The surface in question lies on a GIY-YIG nuclease family protein from a Vibrio species, possibly a single domain of it. It joins two helical faces, rich in aromatic and nonpolar side chains, to a polar rim of strand and loop. The binder is a minibinder of 63 residues.

Target sequence: MRFSDILDIFEREFKPLLGKFCHYNLSVQEAIDTQDDYIWHPGVYVWFHPKDGVLRVGRSLSNSRKRSLEHVGHNTGGLIKEYAQDSETRIFLFNVKDISDYHWVASLEIYFENELNPVLKAGRQG

Starting binder sequence: MKDKPLYKSHKKFFQKNGLDKLTFPDEDSGKSVTISLQRDEETGGPLFVITNDKNEKEAELRD

The two are predicted to dock like this:
């Protein structure tokens, strides 16, 4: 599975909402350093590794970048903490452009959790 | 946003998990989203209602 496959899955059901979202494909370091207008927005985050596929899907109704990176340093840090040190690990963000659209973030998390079949389930980590 | 159907994906998720209501919290901001399976009073058919933390309806998803 590649990022382009995840984009196809997103567009399949979220096509009417495409204009409300932007997306990022980042290394862990880029997730830390990137500055962009929407990177601080509500969104769905996806931890991904080319060898193992989608590792985790989660959400923030306020700041997806910040929330995704909290897994590196928190109690949930076991498997994600190890992947955070791997240079091939990716973080995908699907953020809303308008912060008032945060309700669509919940819908997207449901959709991605079901379609992407993450190795780590969001219900205990979220 | 138009009344385009995300209904099937929500139904699939809620059926898989045995749920008819779920609240998605965000402790950092105090925001939340609630998605609930309800019945349309006019048609009797199912719909998902999406509400925010102020109990305001943001969207309805119909089959």
């Amino acid at each position: 599975m590649r990022f382009s496959d995840i984009l196809d899955i997103f567009e399949r059901e979220f096509k009417p909402l495409l204009g409300k979202f932007c997306h990022y494909n980042l290394s862990v370091q880029e997730a830390i350093d990137t500055q962009d207008d929407y990177i601080w927005h509500p969104g769905v985050y996806v931890w991904f590794h080319p060898k193992d596929g989608v590792l985790r899907v989660g959400r923030s109704l306020s700041n997806s970048r910040k929330r995704s990176l909290e897994h590196v340093g928190h109690n949930t840090g076991g498997l994600i903490k190890e992947y955070a040190q791997d240079s091939e690990t990716r973080i995908f963000l699907f953020n809303v452009k308008d912060i008032s659209d945060y309700h669509w973030v919940a819908s997207l998390e449901i959709y991605f959790e079901n379609e992407l079949n993450p190795v780590l389930k969001a219900g205990r980590q979220g | 946003m138009k009344d385009k159907p995300l209904y099937k994906s929500h139904k699939k998720f809620f059926q898989k998990n045995g749920l008819d209501k779920l609240t998605f919290p965000d402790e950092d901001s105090g925001k939340s989203v609630t998605i609930s399976l309800q019945r349309d009073e006019e048609t009797g058919g199912p719909l998902f209602v999406i509400t925010n933390d102020k109990n305001e309806k943001e969207a309805e998803l119909r089959d």

The target's nonpolar ground includes F14, P16 and L17 on one helical stretch and Y102, W104, A106, I110 and Y111 on another. S107 and N114 add polar points among them. Around the edge lie R59, S60, L61 and S62, then K66 and E70, and finally the chain end at Q125 and G126.

The starting binder met this surface with its first helix, its strands and the loops between them. Its L6 lay against target F14, its H10 hydrogen-bonded to target S107, and its V33 sat among target L61, Y102, H103 and A106. Binder D26 hydrogen-bonded to the rim at S60, S62 and the backbone of L61.

Structures and verdicts alike were computed, the verdicts by scoring modelled interfaces; nothing was measured, and whether any of these designs truly binds is unknown. Each step below was compared with the template, meaning the best design so far.

## Step 1: E58K

The first substitution tried was E58K, on the binder's last strand; binding to the target rose, per the model, and K58 entered the template. E58 had rested against target H103, and K58 did the same. Elsewhere, binder D26 lost its hydrogen bond to target S60, and binder D28 lost its salt bridge with target K66. The substitution reversed a charge, but the new lysine showed no new partner, so the contacts do not explain the predicted gain.

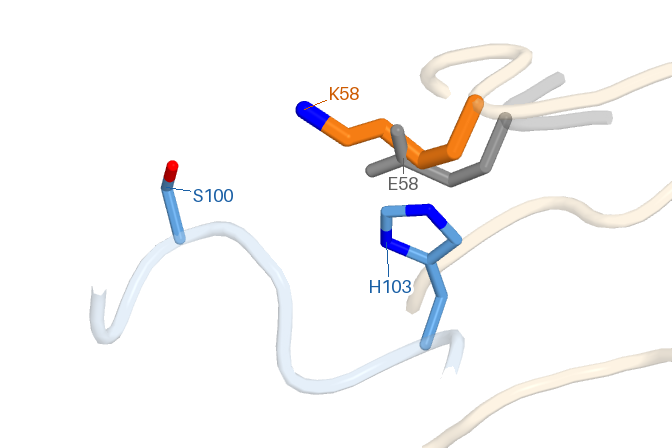
Close-up of E58K beside target residues S100 and H103, with the old side chain in gray, the new one orange and the target's residues blue. Throughout, dashed lines are the polar contacts of just the one model drawn; a bond that most other predictions lack is treated as absent in the text.

## Step 2: H10I

Against the template, the H10I variant lost heavily on predicted affinity, and H10 was kept. This residue sits on the binder's first helix, where the histidine hydrogen-bonded to target S107 and lay against both S107 and I110. I10 kept only the contact with I110. Binder L6 moved onto S107 and the backbone of binder S9 hydrogen-bonded to target N114, while binder K12 lost its salt bridge with target E115. The likely reason for the drop is that isoleucine's side chain cannot hydrogen-bond, which left S107 without its polar partner.

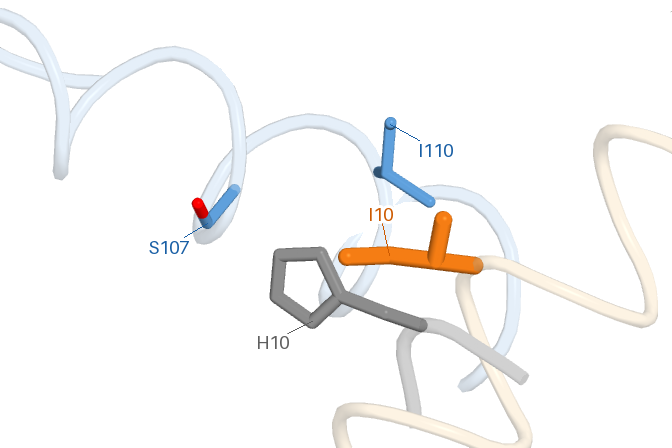
Close-up of H10I beside target residues S107 and I110.

## Step 3: V33Y

The likely effect of V33Y, on the binder's second strand, was much weaker predicted binding, so the template stood. V33 had nestled among target L61, Y102, H103 and A106, a largely nonpolar setting shared by several side chains. With Y33 the model could not settle on a trustworthy placement, so no replacement contacts can be read. Size offers a plausible reason: tyrosine is far bulkier than valine and may not have fitted a space already closely lined.

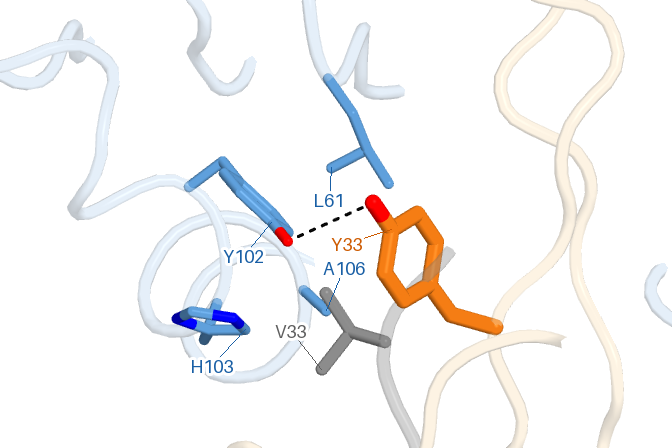
Close-up of V33Y beside target residues L61, Y102, H103 and A106.

## Step 4: E27K

With E27K, in a binder loop, the design was predicted to rank alongside the template, which was left unchanged. Neither E27 nor K27 held a steady contact with the target. Small shifts appeared on the first helix, where binder F13 gained contact with target N114 and binder H10 lost its contact with target I110. Even a full reversal of charge probably mattered little here because the side chain had no settled partner to lose.

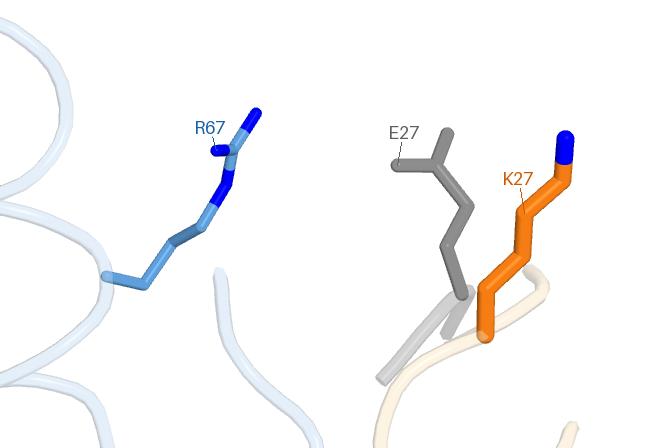
Close-up of E27K beside target residue R67.

## Step 5: F24M and P25L

If F24M and P25L were made together, the binder was predicted to bind the target about equally well; neither was carried forward. Both residues lie on the binder's first strand. F24 had covered target R59, A106 and I110, and M24 kept the first two but not I110. At the next position, the backbone hydrogen bond to target R59 survived the change from proline to leucine. Binder F13 gained target N114, while binder I50 lost target H103. Methionine, also nonpolar, probably preserved much of phenylalanine's role, though a pair can hide opposing effects.

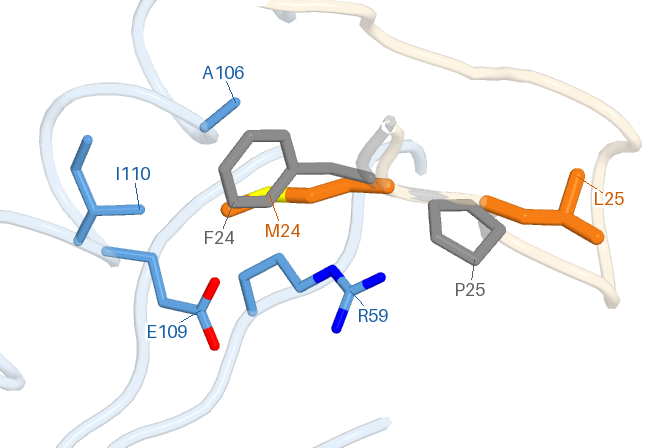
Close-up of F24M and P25L beside target residues R59, A106, E109 and I110.

## Step 6: S9A and F13K

Per the model, S9A and F13K together probably enhanced recognition of the target, and both joined the template. They sit on the binder's first helix. A9 kept the contact S9 had made with target Y111 and added N114. K13 still lay against target I110, as F13 had, and also hydrogen-bonded to the backbone of Q125.

Nearby, binder N17 hydrogen-bonded to Q125, and binder K12 exchanged its salt bridge with target E115 for a hydrogen bond to N114. Binder L6 exchanged W104 for Y111. Lysine's ability to add a polar contact that phenylalanine's side chain could not make may have helped, but neither substitution was tested alone.

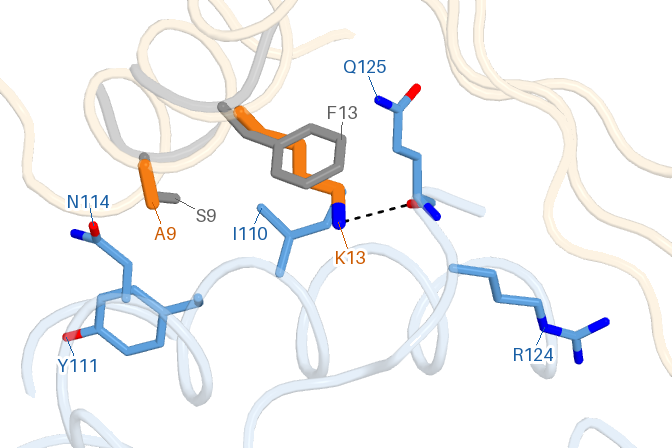
Close-up of S9A and F13K beside target residues I110, Y111, N114, R124 and Q125, with the old binder laid onto the new pose.

## Step 7: L61Q

The next substitution tried was L61Q, near the end of the binder's last strand; binding to the target dropped, per the model, and L61 stayed. The leucine had lain against target W104, whereas Q61 held no steady contact. Binder L6 gained contact with target S107 but lost its backbone hydrogen bond to E13. The likely reason is polarity: glutamine is a poorer match than leucine for the broad aromatic face of tryptophan.

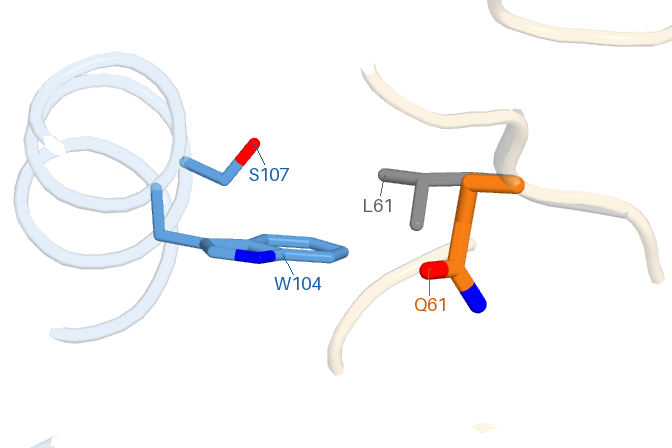
Close-up of L61Q beside target residues W104 and S107.

## Step 8: K58N and L61Y

Against the template, the variant carrying K58N and L61Y lost on predicted affinity, and neither substitution was kept. On the last strand, N58 gave up the contact K58 had made with target H103. Y61 did more than the leucine it replaced, staying on target W104 while touching and hydrogen-bonding to S107.

Binder K57 also gained contacts with target S100 and H103 and a salt bridge with D101, while the backbone hydrogen bond from binder L6 to target E13 was lost. Asparagine is shorter than lysine and uncharged, which may account for the lost contact at H103. The pair cannot show which substitution did the harm, but the added contacts did not rescue it.

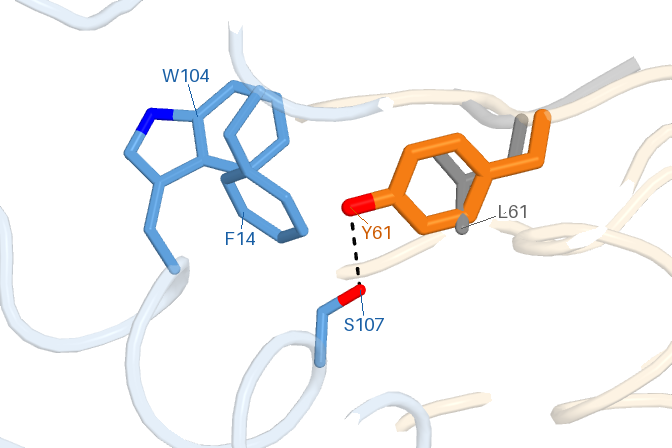
Close-up of L61Y, made together with K58N, beside target residues F14, W104 and S107.

## Step 9: P5E

The likely effect of P5E, on the binder's first helix, was stronger predicted binding, and E5 entered the template. P5 had touched target E13, and so did E5, even though this set one acidic side chain beside another. Binder M1 gained contacts with target P16, L17 and W104. In exchange, binder L6 lost both its backbone hydrogen bond to E13 and its packing there, and binder L61 no longer touched W104. The contact at E5 itself does not explain the predicted gain; M1's new nonpolar contacts may have contributed.

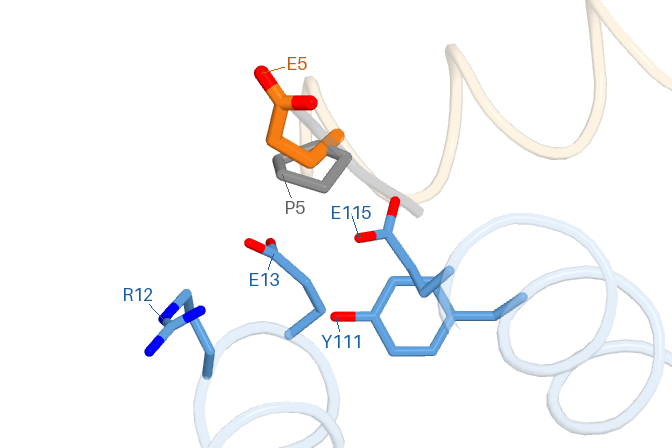
Close-up of P5E beside target residues R12, E13, Y111 and E115.

## Step 10: K31R and A59R

With K31R and A59R together, the binder was predicted to rank below the template, which was retained. On the second strand, R31 kept K31's contacts with target L61 and Y102 and added a hydrogen bond to the backbone of L61. On the last strand, binder R59 still lay against target W104, as A59 had.

The backbones of binder E5 and L6 both gained hydrogen bonds to target E13, though E5 also came near the like charge of E115. Binder M1 lost P16, L17 and W104. Arginine is much larger than alanine and may have crowded M1 away from the tryptophan they shared, but the pair leaves the cause open.

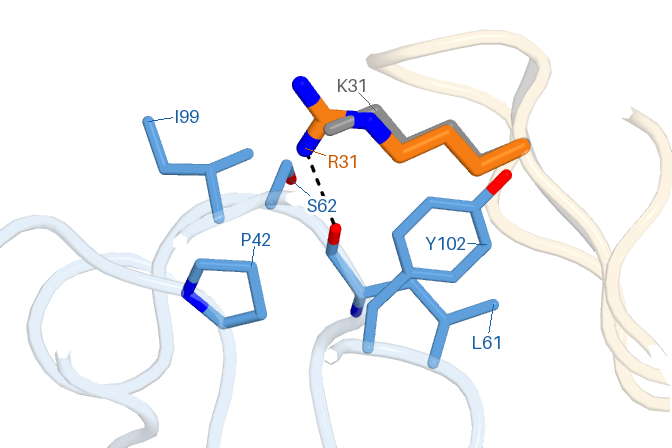
Close-up of K31R, made together with A59R, beside target residues P42, L61, S62, I99 and Y102.

## Step 11: S32K

If S32K was made, the binder was predicted to bind the target worse, and S32 remained. This position on the second strand is at the margin of the interface, with only slight contact to target L61 and Y102, and K32 did no more there than the serine. The visible losses lay elsewhere: binder M1 left target P16 and L17, and binder I50 left H103. A longer side chain that found no added partner may simply have been a burden in this spot.

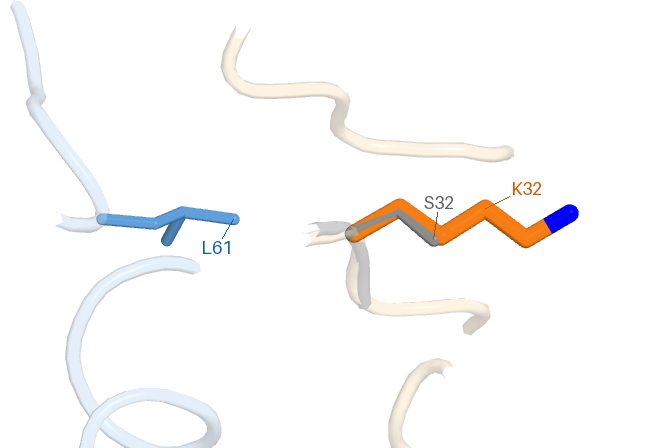
Close-up of S32K beside target residue L61.

## Step 12: H10N

Per the model, H10N probably impaired recognition of the target severely, and the histidine was kept again. H10 had hydrogen-bonded to target S107 and lain against S107 and I110; N10 lost S107 altogether and only grazed I110. Binder L22 gained target Q125 and G126, but binder M1 lost P16, D3 lost its packing on E13, and L6 lost Y111. Binder E5 also drew near the like charge of E13. Asparagine is polar but smaller than histidine, which probably left it unable to fill the same role.

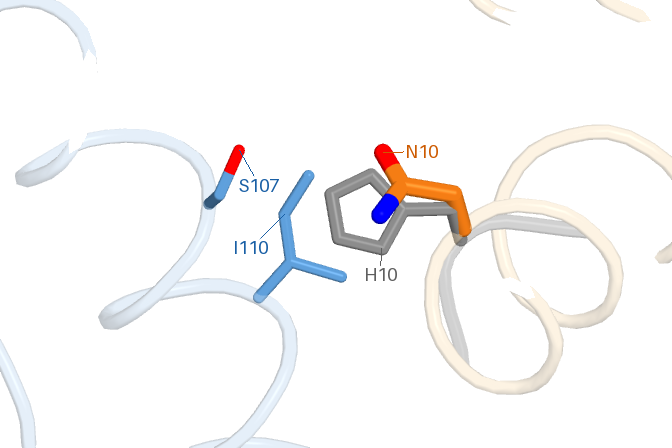
Close-up of H10N beside target residues S107 and I110.

## Step 13: S29I

The substitution tried here was S29I, in a binder loop; binding to the target dropped sharply, per the model, and S29 stayed. The serine had made only marginal contact with target S62. With I29 the model gave no dependable placement, so its contacts cannot be compared. Isoleucine is bulkier and nonpolar, a likely mismatch for a position facing a polar serine.

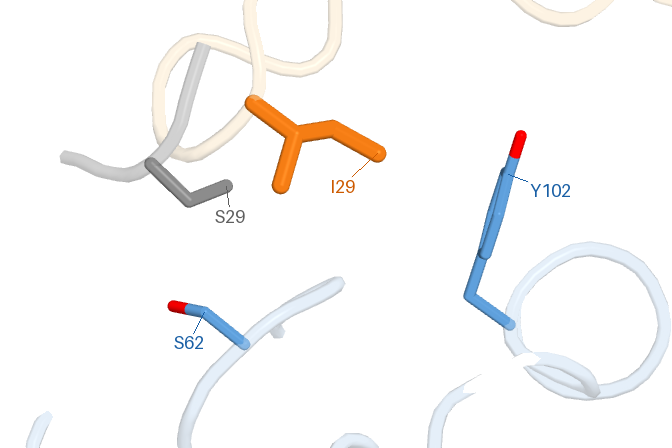
Close-up of S29I beside target residues S62 and Y102.

## Step 14: D3E and S32L

Against the template, the variant with D3E and S32L lost by a wide margin on predicted affinity, and both were set aside. D3, in the binder's opening loop, had lain against target E13 despite their like charges. S32 had only grazed target L61 and Y102. No reliable pose emerged for the variant, so neither new side chain can be assigned contacts. D3E kept the charge but lengthened the side chain, while S32L put a larger, nonpolar one in place of serine; the fault cannot be assigned to either.

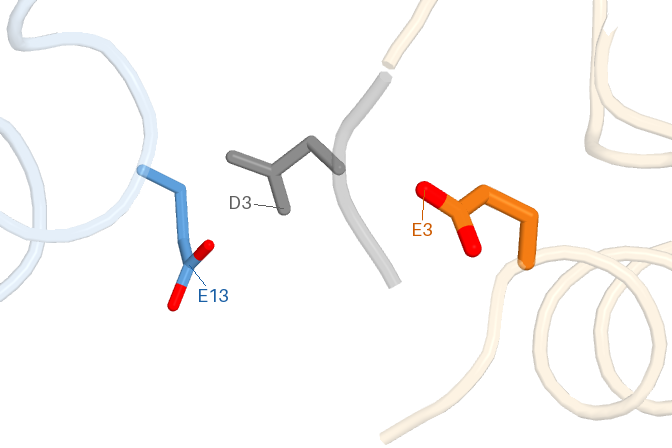
Close-up of D3E, made together with S32L, beside target residue E13, with the variant laid onto the earlier design's pose.

## Step 15: L6K and I35L

The likely effect of L6K and I35L together was much weaker predicted binding, and the template was unchanged. On the first helix, L6 had covered target F14 and Y111. On the second strand, I35 had made only slight contact with target A106, S107 and I110. The model again reached no confident arrangement. Placing lysine's charge against two aromatic residues is the more obvious liability, since I35L swaps one nonpolar side chain for another of similar size, but this remains an inference from a pair.

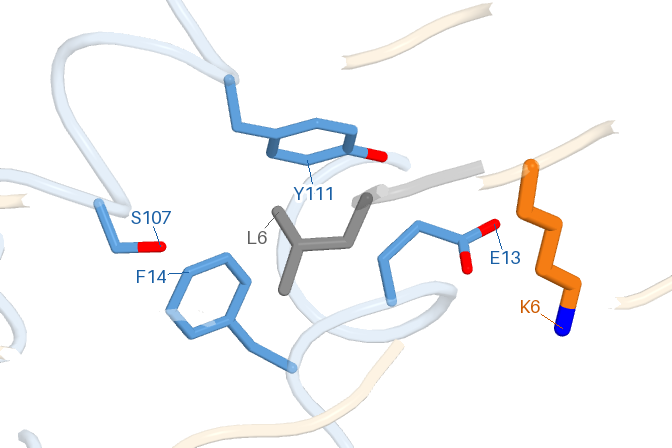
Close-up of L6K, made together with I35L, beside target residues E13, F14, S107 and Y111, with the variant laid onto the earlier design's pose.

## Step 16: P25M

With P25M, on the first strand, the binder was predicted to rank far below the template, so P25 was retained. M25 kept the backbone hydrogen bond to target R59 that P25 had made. The only other change seen was the loss of binder M1's contact with target P16. That seems too little to explain so large a predicted drop, particularly as leucine at this position, paired with F24M, had been roughly neutral.

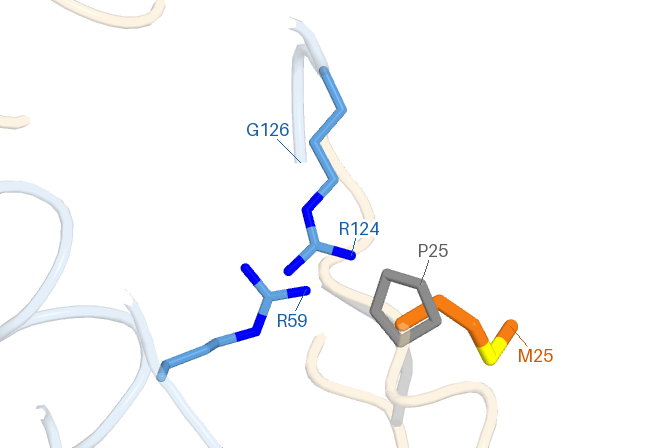
Close-up of P25M beside target residues R59, R124 and G126.

## The design that resulted

The best design overall was the one reached at step 9, which carries E58K, S9A, F13K and P5E. It was predicted to bind far better than the starting binder, with a confidently modelled interface.

Final binder sequence: MKDKELYKAHKKKFQKNGLDKLTFPDEDSGKSVTISLQRDEETGGPLFVITNDKNEKKAELRD

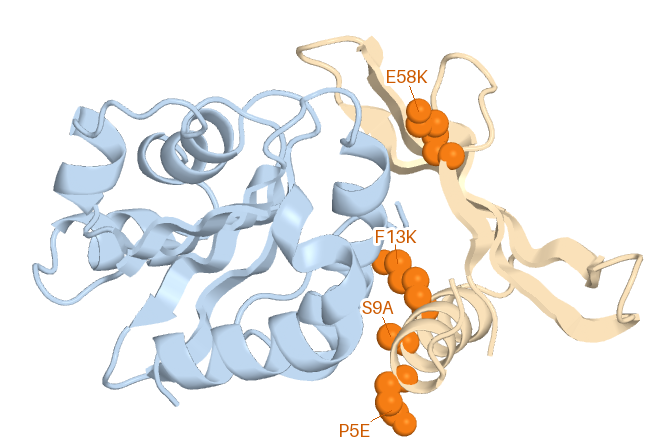
The whole final complex, with the target in pale blue, the binder in pale orange and the side chains that differ from the start shown as orange spheres.

## What this surface asks of a binder

The clearest requirement is on the binder's first helix. The predictions favor histidine at position 10, where it meets target S107 and I110; a nonpolar and a smaller polar replacement both fared far worse. Nearby, they favor a nonpolar residue at position 6, against target F14 and Y111, although lysine there was tested only in a pair. Alanine at 9 and lysine at 13 are favored together, and glutamate at 5 is favored for reasons its own contacts do not reveal.

On the strands, the predictions favor compact, nonpolar valine at 33, among target L61, Y102, H103 and A106, and lysine over glutamate at 58, beside H103. Leucine is favored over glutamine at 61, although in the final model it no longer touches W104. Proline is favored over methionine at 25, while leucine there was tolerated alongside F24M. Binder D26, never varied, holds the polar rim at S60, S62 and L61.

What the predictions advise against is bulk at 33, loss of the hydrogen bond at 10, and isoleucine at 29. Position 32 seems best left small: lysine fared worse, and leucine fared far worse in a pair. Arginines at 31 and 59 were unfavorable together, with the blame unresolved. Position 27 looked permissive when tested, though E27 forms a salt bridge with target R124 in the final model. Added contacts alone are a poor guide, since several variants gained them and were still predicted to bind less well.